Client: How does a binder cover greasy side chains and satisfy a strand's backbone hydrogen bonds when charged residues lie all around? That is the problem posed by this site on a ferrous iron transporter FeoA-like domain-containing protein from Bacillota.

The target is: MVQPWNLAALGEGESGYVISVSTHPALKHRLEDLGLIPGTRVTCMARSPAGDPCAYLIRGALIALRQADAREIALRPAQEWRG

The starting 94-residue minibinder is: SDEEIKKYKEAFEQYSEEQKEAIRLFKKVLRRLKGPEEKEVTEEEKEVIRRVKRLFPTKEGFLFVFFSVFATLRKEDGDDFRVMFEKNWRVIMN

The predicted pose of the binder on its target:
Amino acid sequence: MVQPWNLAALGEGESGYVISVSTHPALKHRLEDLGLIPGTRVTCMARSPAGDPCAYLIRGALIALRQADAREIALRPAQEWRG
Amino acid sequence: SDEEIKKYKEAFEQYSEEQKEAIRLFKKVLRRLKGPEEKEVTEEEKEVIRRVKRLFPTKEGFLFVFFSVFATLRKEDGDDFRVMFEKNWRVIMN
Repeated sequence: MVQPWNLAALGEGESGYVISVSTHPALKHRLEDLGLIPGTRVTCMARSPAGDPCAYLIRGALIALRQADAREIALRPAQEWRG
Repeated sequence: SDEEIKKYKEAFEQYSEEQKEAIRLFKKVLRRLKGPEEKEVTEEEKEVIRRVKRLFPTKEGFLFVFFSVFATLRKEDGDDFRVMFEKNWRVIMN
């Protein structure tokens, strides 16, 4: 069975849909204000050569997140759409 | 992070003077454009971005400079951070 992804699992150019945001409260609140809420499409636009941080596109905003934080954002893969 | 900024400072000293100048201009552009506010990118700023891409033509080279400058600005400006750009990411990332 396919397990839910998280944002850190997206490769460059890949997208997913948010299931939940479980980061620490201050970060969670800021991400939710930017529209990172259940159902929102997010795309990994670039990965830092050092591995951290990565740039993610959320509703037209480019957001830098460390992988430790990105692991706390659960996603569905884009190809598992509800029709 | 402080480690990323240290690595960047070491690399910066090895860049050519032309590369160093392009980065200084790029830092100015990124400082104006970062954050949650939507801002129009001027033609002069687009030219600065193109110049950096020409002088750091590999994806890894450009991204190293980009993330390093952003980390430096975040530390200098005391920014909370995480919104790199609103709506202007295409001009920068493409």

Consultant: We can compare each variant with the working design, the best one so far. All the structures and outcomes here come from computation, not measurement.

Client: Binder R82, in the strand, makes a backbone hydrogen bond with target A64 and lies near target R66. Is the R82→F variant predicted to bind worse than the start?

Consultant: No, better. The hydrogen bond stays, and binder F70, F81 and E86 gain contacts with target A64, I63 and G60, respectively. Removing repulsion between two arginines probably helps. The working design now carries F82.

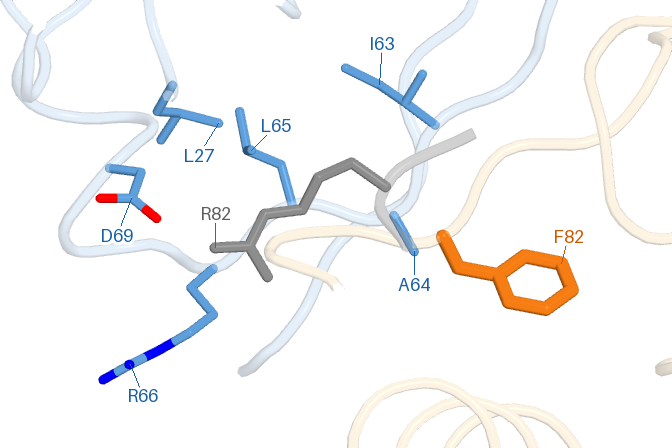
R82→F is shown with target I63, A64 and R66, the old side chain in gray, the new in orange and target residues in blue. Throughout, dashed lines are the polar contacts of just the one model drawn; the text follows the consensus of the predictions, so the two can differ.

Client: Binder E60, in helix 4, rests against target P49. Does E60→N weaken predicted binding?

Consultant: No, it is essentially unchanged. Asparagine also meets P49, so that contact seems not to need a charge. E60 stays.

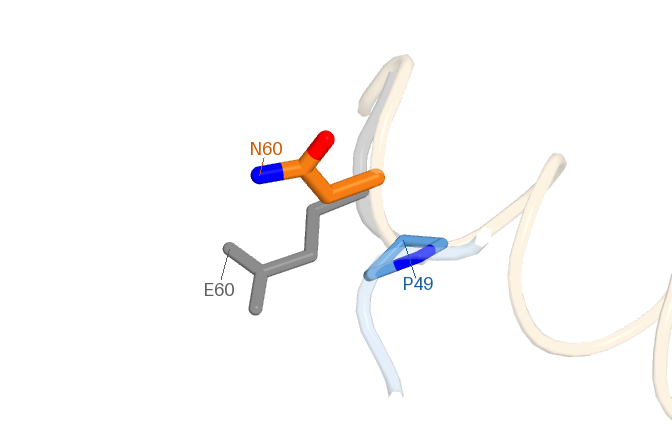
E60→N is shown beside target P49.

Client: Binder E4, in helix 1, sits near target D52, while loop residue F81 nestles among target L27, R30, L31, L34, I63 and L65. Might you tell me if E4→L with F81→S makes a weaker binder?

Consultant: Yes, a weaker one is predicted. L4 only grazes target A50, D52 and P53, and S81 hardly reaches R30. Losing the ring from that hydrophobic patch is the likely cause, though neither mutation is tested alone.

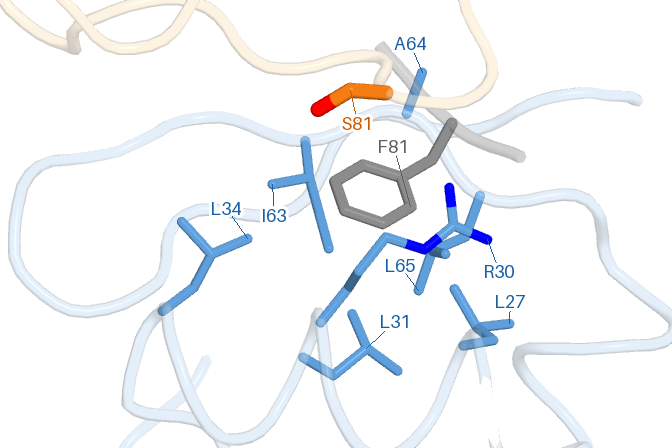
F81→S is shown with target L27, R30, L31, L34, I63 and L65.

Client: In that same patch, is the F81→I variant worse at binding than the working design?

Consultant: No, it is modelled as equivalent. Isoleucine keeps target R30, L31, I63 and L65, suggesting that hydrophobic bulk can serve without a ring. F81 is retained.

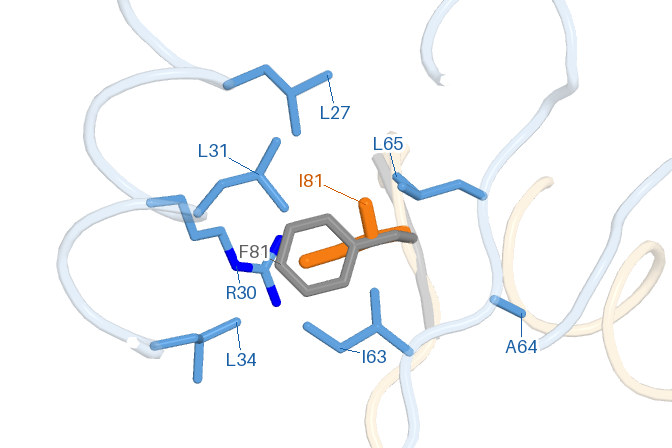
F81→I is shown with target L27, R30, L31, L34, I63 and L65.

Client: Binder L63, in helix 4, leans on target P49. Does L63→I weaken binding?

Consultant: Yes, the prediction is weaker. I63 merely brushes target R47 and P49, although binder F64 now meets P49. Branching nearer the backbone may spoil leucine's fit.

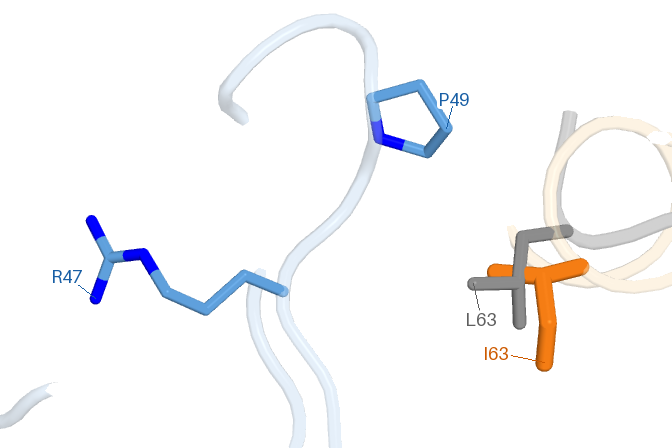
L63→I is shown near target R47 and P49.

Client: Binder M84, in the strand, pairs its backbone with target L62. I wonder whether M84→I makes a weaker binder.

Consultant: Yes, weaker by prediction. The hydrogen bond survives, so the contacts don't explain the loss.

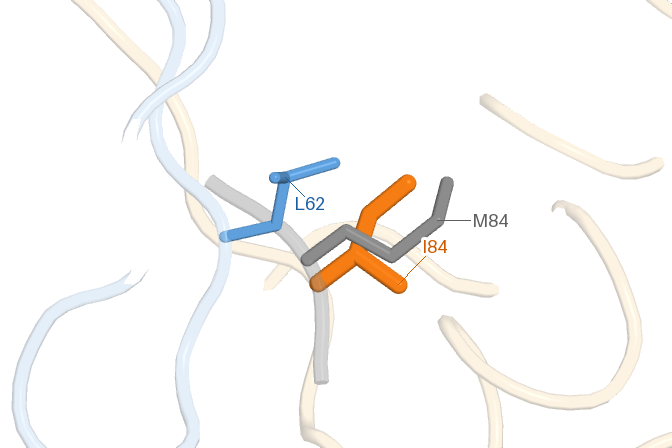
M84→I is shown beside target L62.

Client: Binder E86, in helix 5, lies against target L57 and G60, with a backbone hydrogen bond to G60. Is the E86→D variant worse at binding?

Consultant: Yes, it is predicted to be far worse. No reliable bound arrangement emerges. Since the charge is preserved, the shorter reach or aspartate's poorer fit to helices may be responsible.

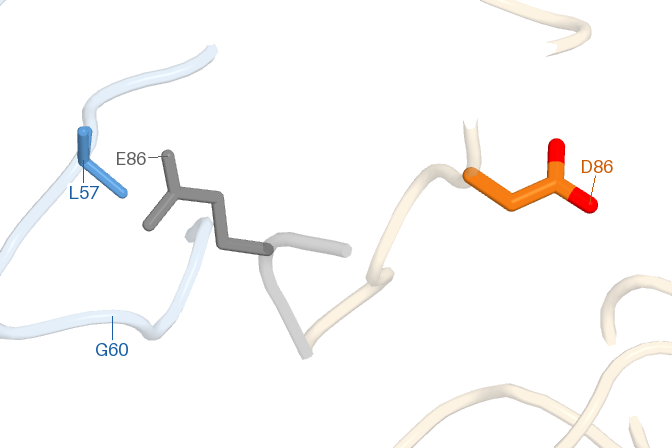
E86→D is overlaid on the working design's pose, near target L57 and G60.

Client: Does E86→N, at that same contact, weaken the binder?

Consultant: Yes, computed binding is weaker. N86 only skims target G60 and A61, without the hydrogen bond. Both replacements are a carbon shorter than glutamate, which suggests that length matters here.

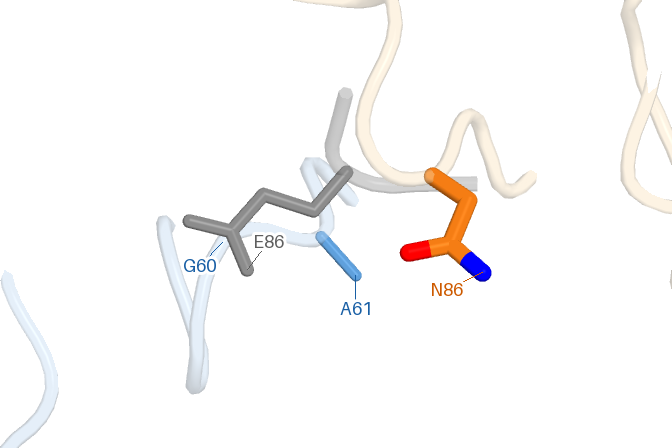
E86→N is shown near target G60 and A61, with the old binder overlaid on the new pose.

Client: Binder F85, in the strand, has only glancing contact with target G60. Could you tell me if F85→Y weakens predicted binding?

Consultant: Not weaker, just equivalent. Tyrosine touches G60 just as lightly, so its hydroxyl apparently adds little. F85 stays.

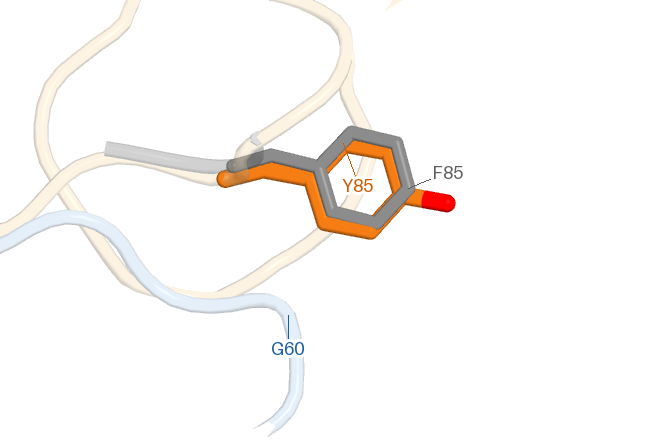
F85→Y is shown near target G60.

Client: Back at binder M84, the backbone partner of target L62, is the M84→F variant worse at binding?

Consultant: Yes, far worse in the prediction. The binder cannot be placed with confidence. Flexible, unbranched methionine may fit where both isoleucine and a rigid ring struggle.

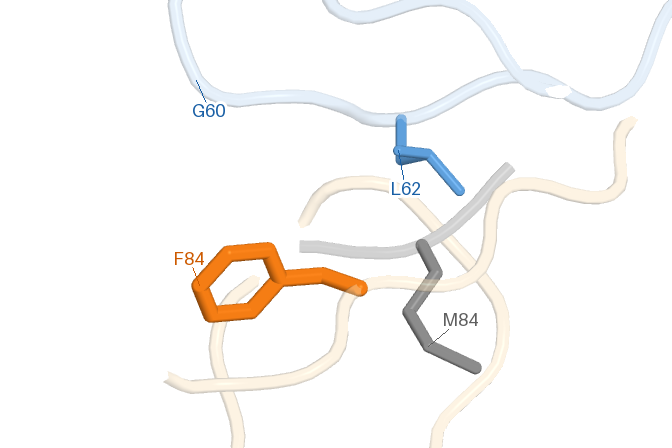
M84→F is overlaid on the working design's pose, near target G60 and L62.

Client: Binder F67, in helix 4, covers target A46, S48, P53 and A55. Does F67→H weaken binding?

Consultant: Yes, predicted binding is much weaker. There is no trustworthy pose to inspect, but a smaller, more polar ring plausibly suits this largely nonpolar surface poorly.

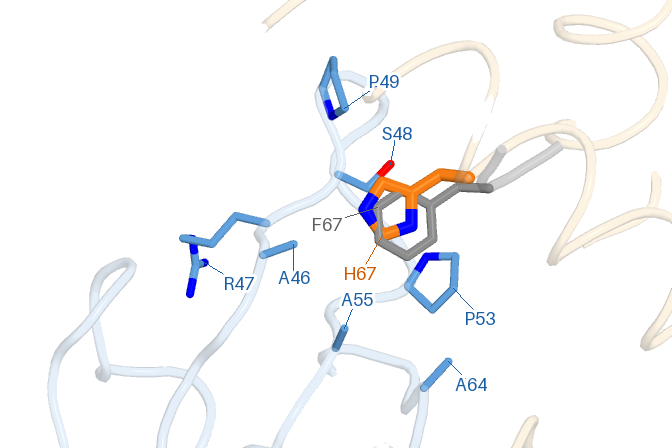
F67→H is shown with target A46, S48, P53 and A55.

Client: Binder E4 faces the like charge of target D52, and K75, in helix 4, has no consistent partner. I wonder if E4→I with K75→D makes a weaker binder.

Consultant: Not weaker; far stronger, in fact, as modelled. I4 settles on target A50 and P53, and D75 forms a salt bridge with target R66, though binder D2 now approaches D52. New packing and charge pairing may both contribute, but their effects aren't separated. Both mutations join the working design.

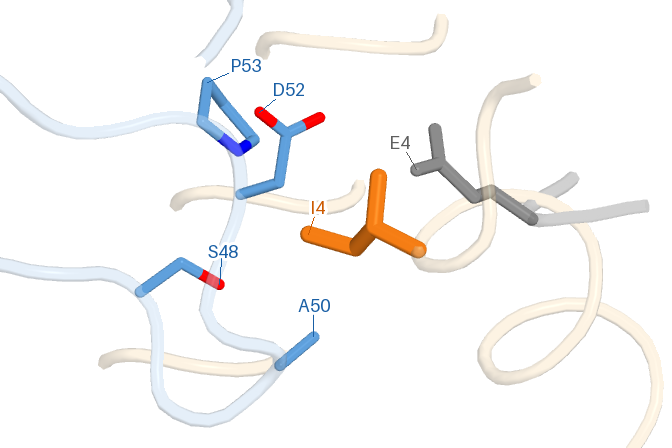
E4→I is shown with target S48, A50, D52 and P53.

Client: Binder F67 now spans target A46, R47, S48, P53, C54 and A55. Is the F67→L variant predicted to bind worse?

Consultant: Yes, far worse. Leucine keeps only A46, S48 and P53. Binder E60 and L63 lose target P49, binder I4 trades P53 for D52, and binder F64 picks up P49 and A50. Leucine seems too small to preserve the surrounding fit.

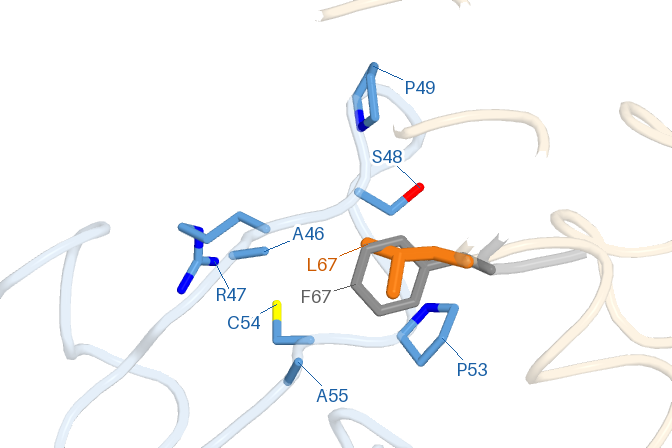
F67→L is shown with target A46, R47, S48, P53, C54 and A55.

Client: Binder V48, in helix 3, makes no lasting target contact. Does V48→T weaken binding?

Consultant: No, expected binding is about the same. Threonine finds no partner either, probably because the position lies away from the interface. V48 remains.

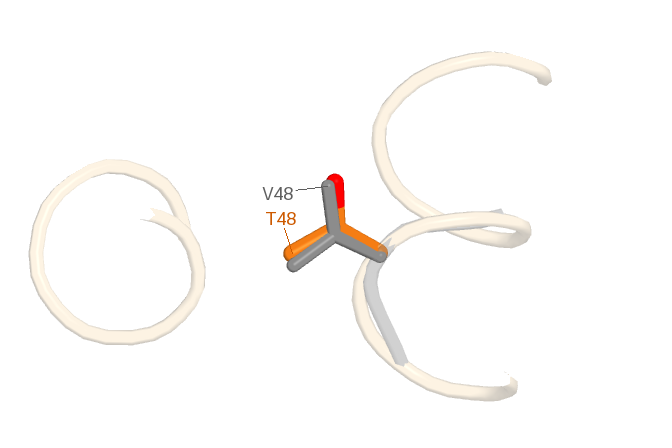
V48→T is shown with no target residue close enough to draw.

Client: Binder F67 covers the patch around target P53, and F82 hydrogen-bonds to target A64's backbone. Might F67→D with F82→Y make a weaker binder?

Consultant: Yes, a far weaker one is predicted, with no dependable pose. Burying a charge at position 67 is the natural suspect, but the tyrosine's part is unknown.

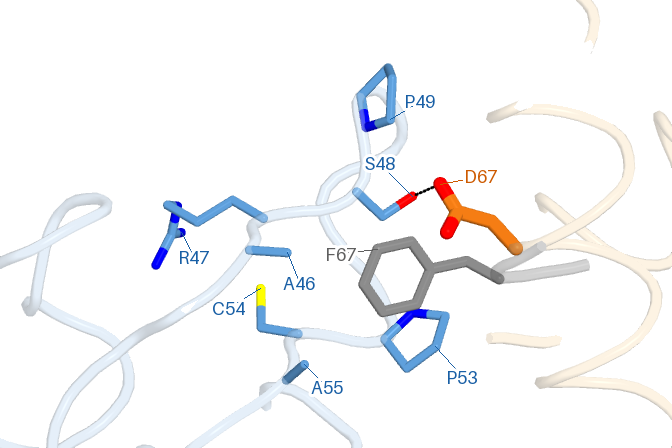
F67→D is shown with target A46, S48, P53 and A55.

Client: On that same P53 patch, is the F67→W variant worse at binding?

Consultant: Yes, it is computed to be worse. Tryptophan adds target P49 and A64 but gives up A46 and R47. Binder I4 loses A50 and P53, although binder D80 gains a salt bridge with target R30. The larger ring may shift the binder out of its snug fit.

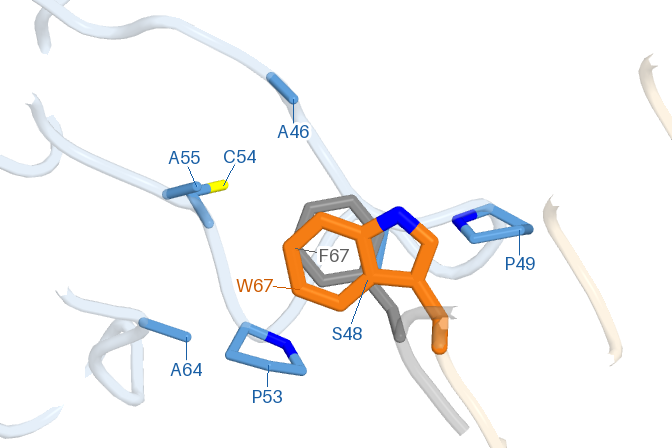
F67→W is shown with target A46, S48, P49, P53, A55 and A64.

Client: Binder F70, in helix 4, presses on target A64. Does F70→P weaken predicted binding?

Consultant: Yes, greatly. The binder sits differently, and P70 holds no steady contact. Proline lacks the backbone hydrogen that a helix uses for bonding, so it probably distorts helix 4.

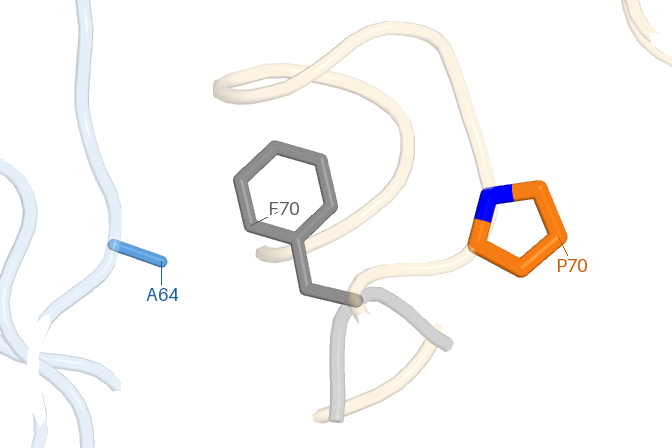
F70→P is shown near target A64.

Client: Binder R74, also in helix 4, lies against target R66 despite their like charges. Can you tell me if R74→A makes a weaker binder?

Consultant: Yes, far weaker by prediction. Alanine loses the contact, binder D75 loses its bridge to R66, and binder P36 leaves target L34, while binder F64 gains target A50. The long arginine may hold R66 in place for that bridge.

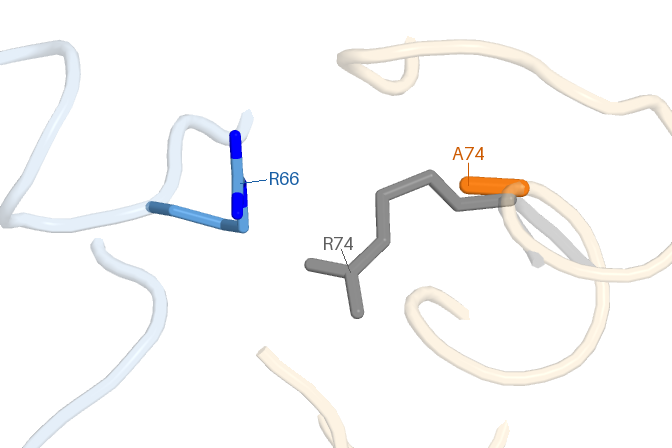
R74→A is shown beside target R66.

Client: Returning to binder F70 on target A64, is the F70→V variant worse at binding than the working design?

Consultant: No, it is predicted to be far better. Valine scarcely touches A64, but binder F67 now reaches it while keeping its other contacts. A smaller residue that, unlike proline, preserves the helix may let F67 seat more fully. V70 is carried forward.

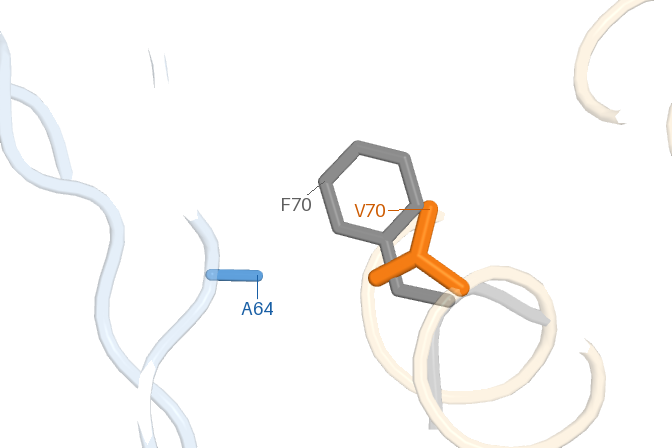
F70→V is shown near target A64.

Client: Which design comes out best overall?

Consultant: The one carrying E4→I, F70→V, K75→D and R82→F. It is predicted to bind far better than the start, with a confidently modelled interface.

Its sequence is: SDEIIKKYKEAFEQYSEEQKEAIRLFKKVLRRLKGPEEKEVTEEEKEVIRRVKRLFPTKEGFLFVFFSVVATLRDEDGDDFFVMFEKNWRVIMN

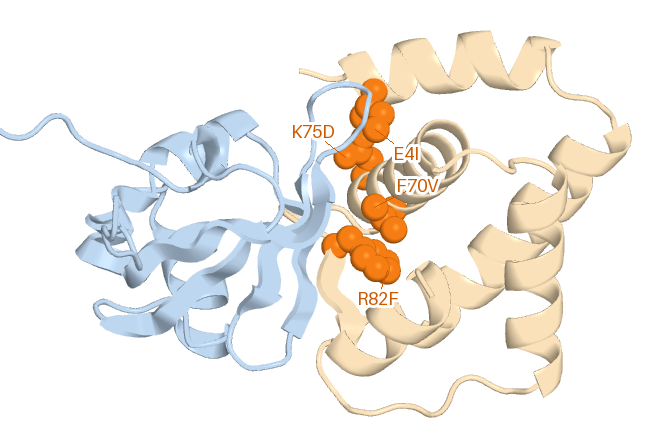
The whole final complex is shown with the target pale blue, the binder pale orange and side chains that differ from the start as orange spheres.

Client: So what does this target want from a binder?

Consultant: The predictions favor backbone pairing flanked by closely fitted hydrophobic groups. Binder positions 82, 84 and 86 hydrogen-bond to target A64, L62 and G60. Their side chains still matter: phenylalanine over arginine at 82, methionine over isoleucine or phenylalanine at 84, and glutamate over its shorter relatives at 86.

On one flank, binder 81 suits a sizeable hydrophobe, phenylalanine or isoleucine. On the other, phenylalanine at 67 beats every replacement tried, with leucine at 63 on target P49 and compact valine at 70. Binder W89 covers target M45 and L62, though no variant tests it.

Around the rim, the predictions favor binder I4 and D75 together, with R74 kept beside target R66. They argue against proline at 70, against smaller, bulkier or polar residues at 67, and against removing a like charge without considering what its side chain supports.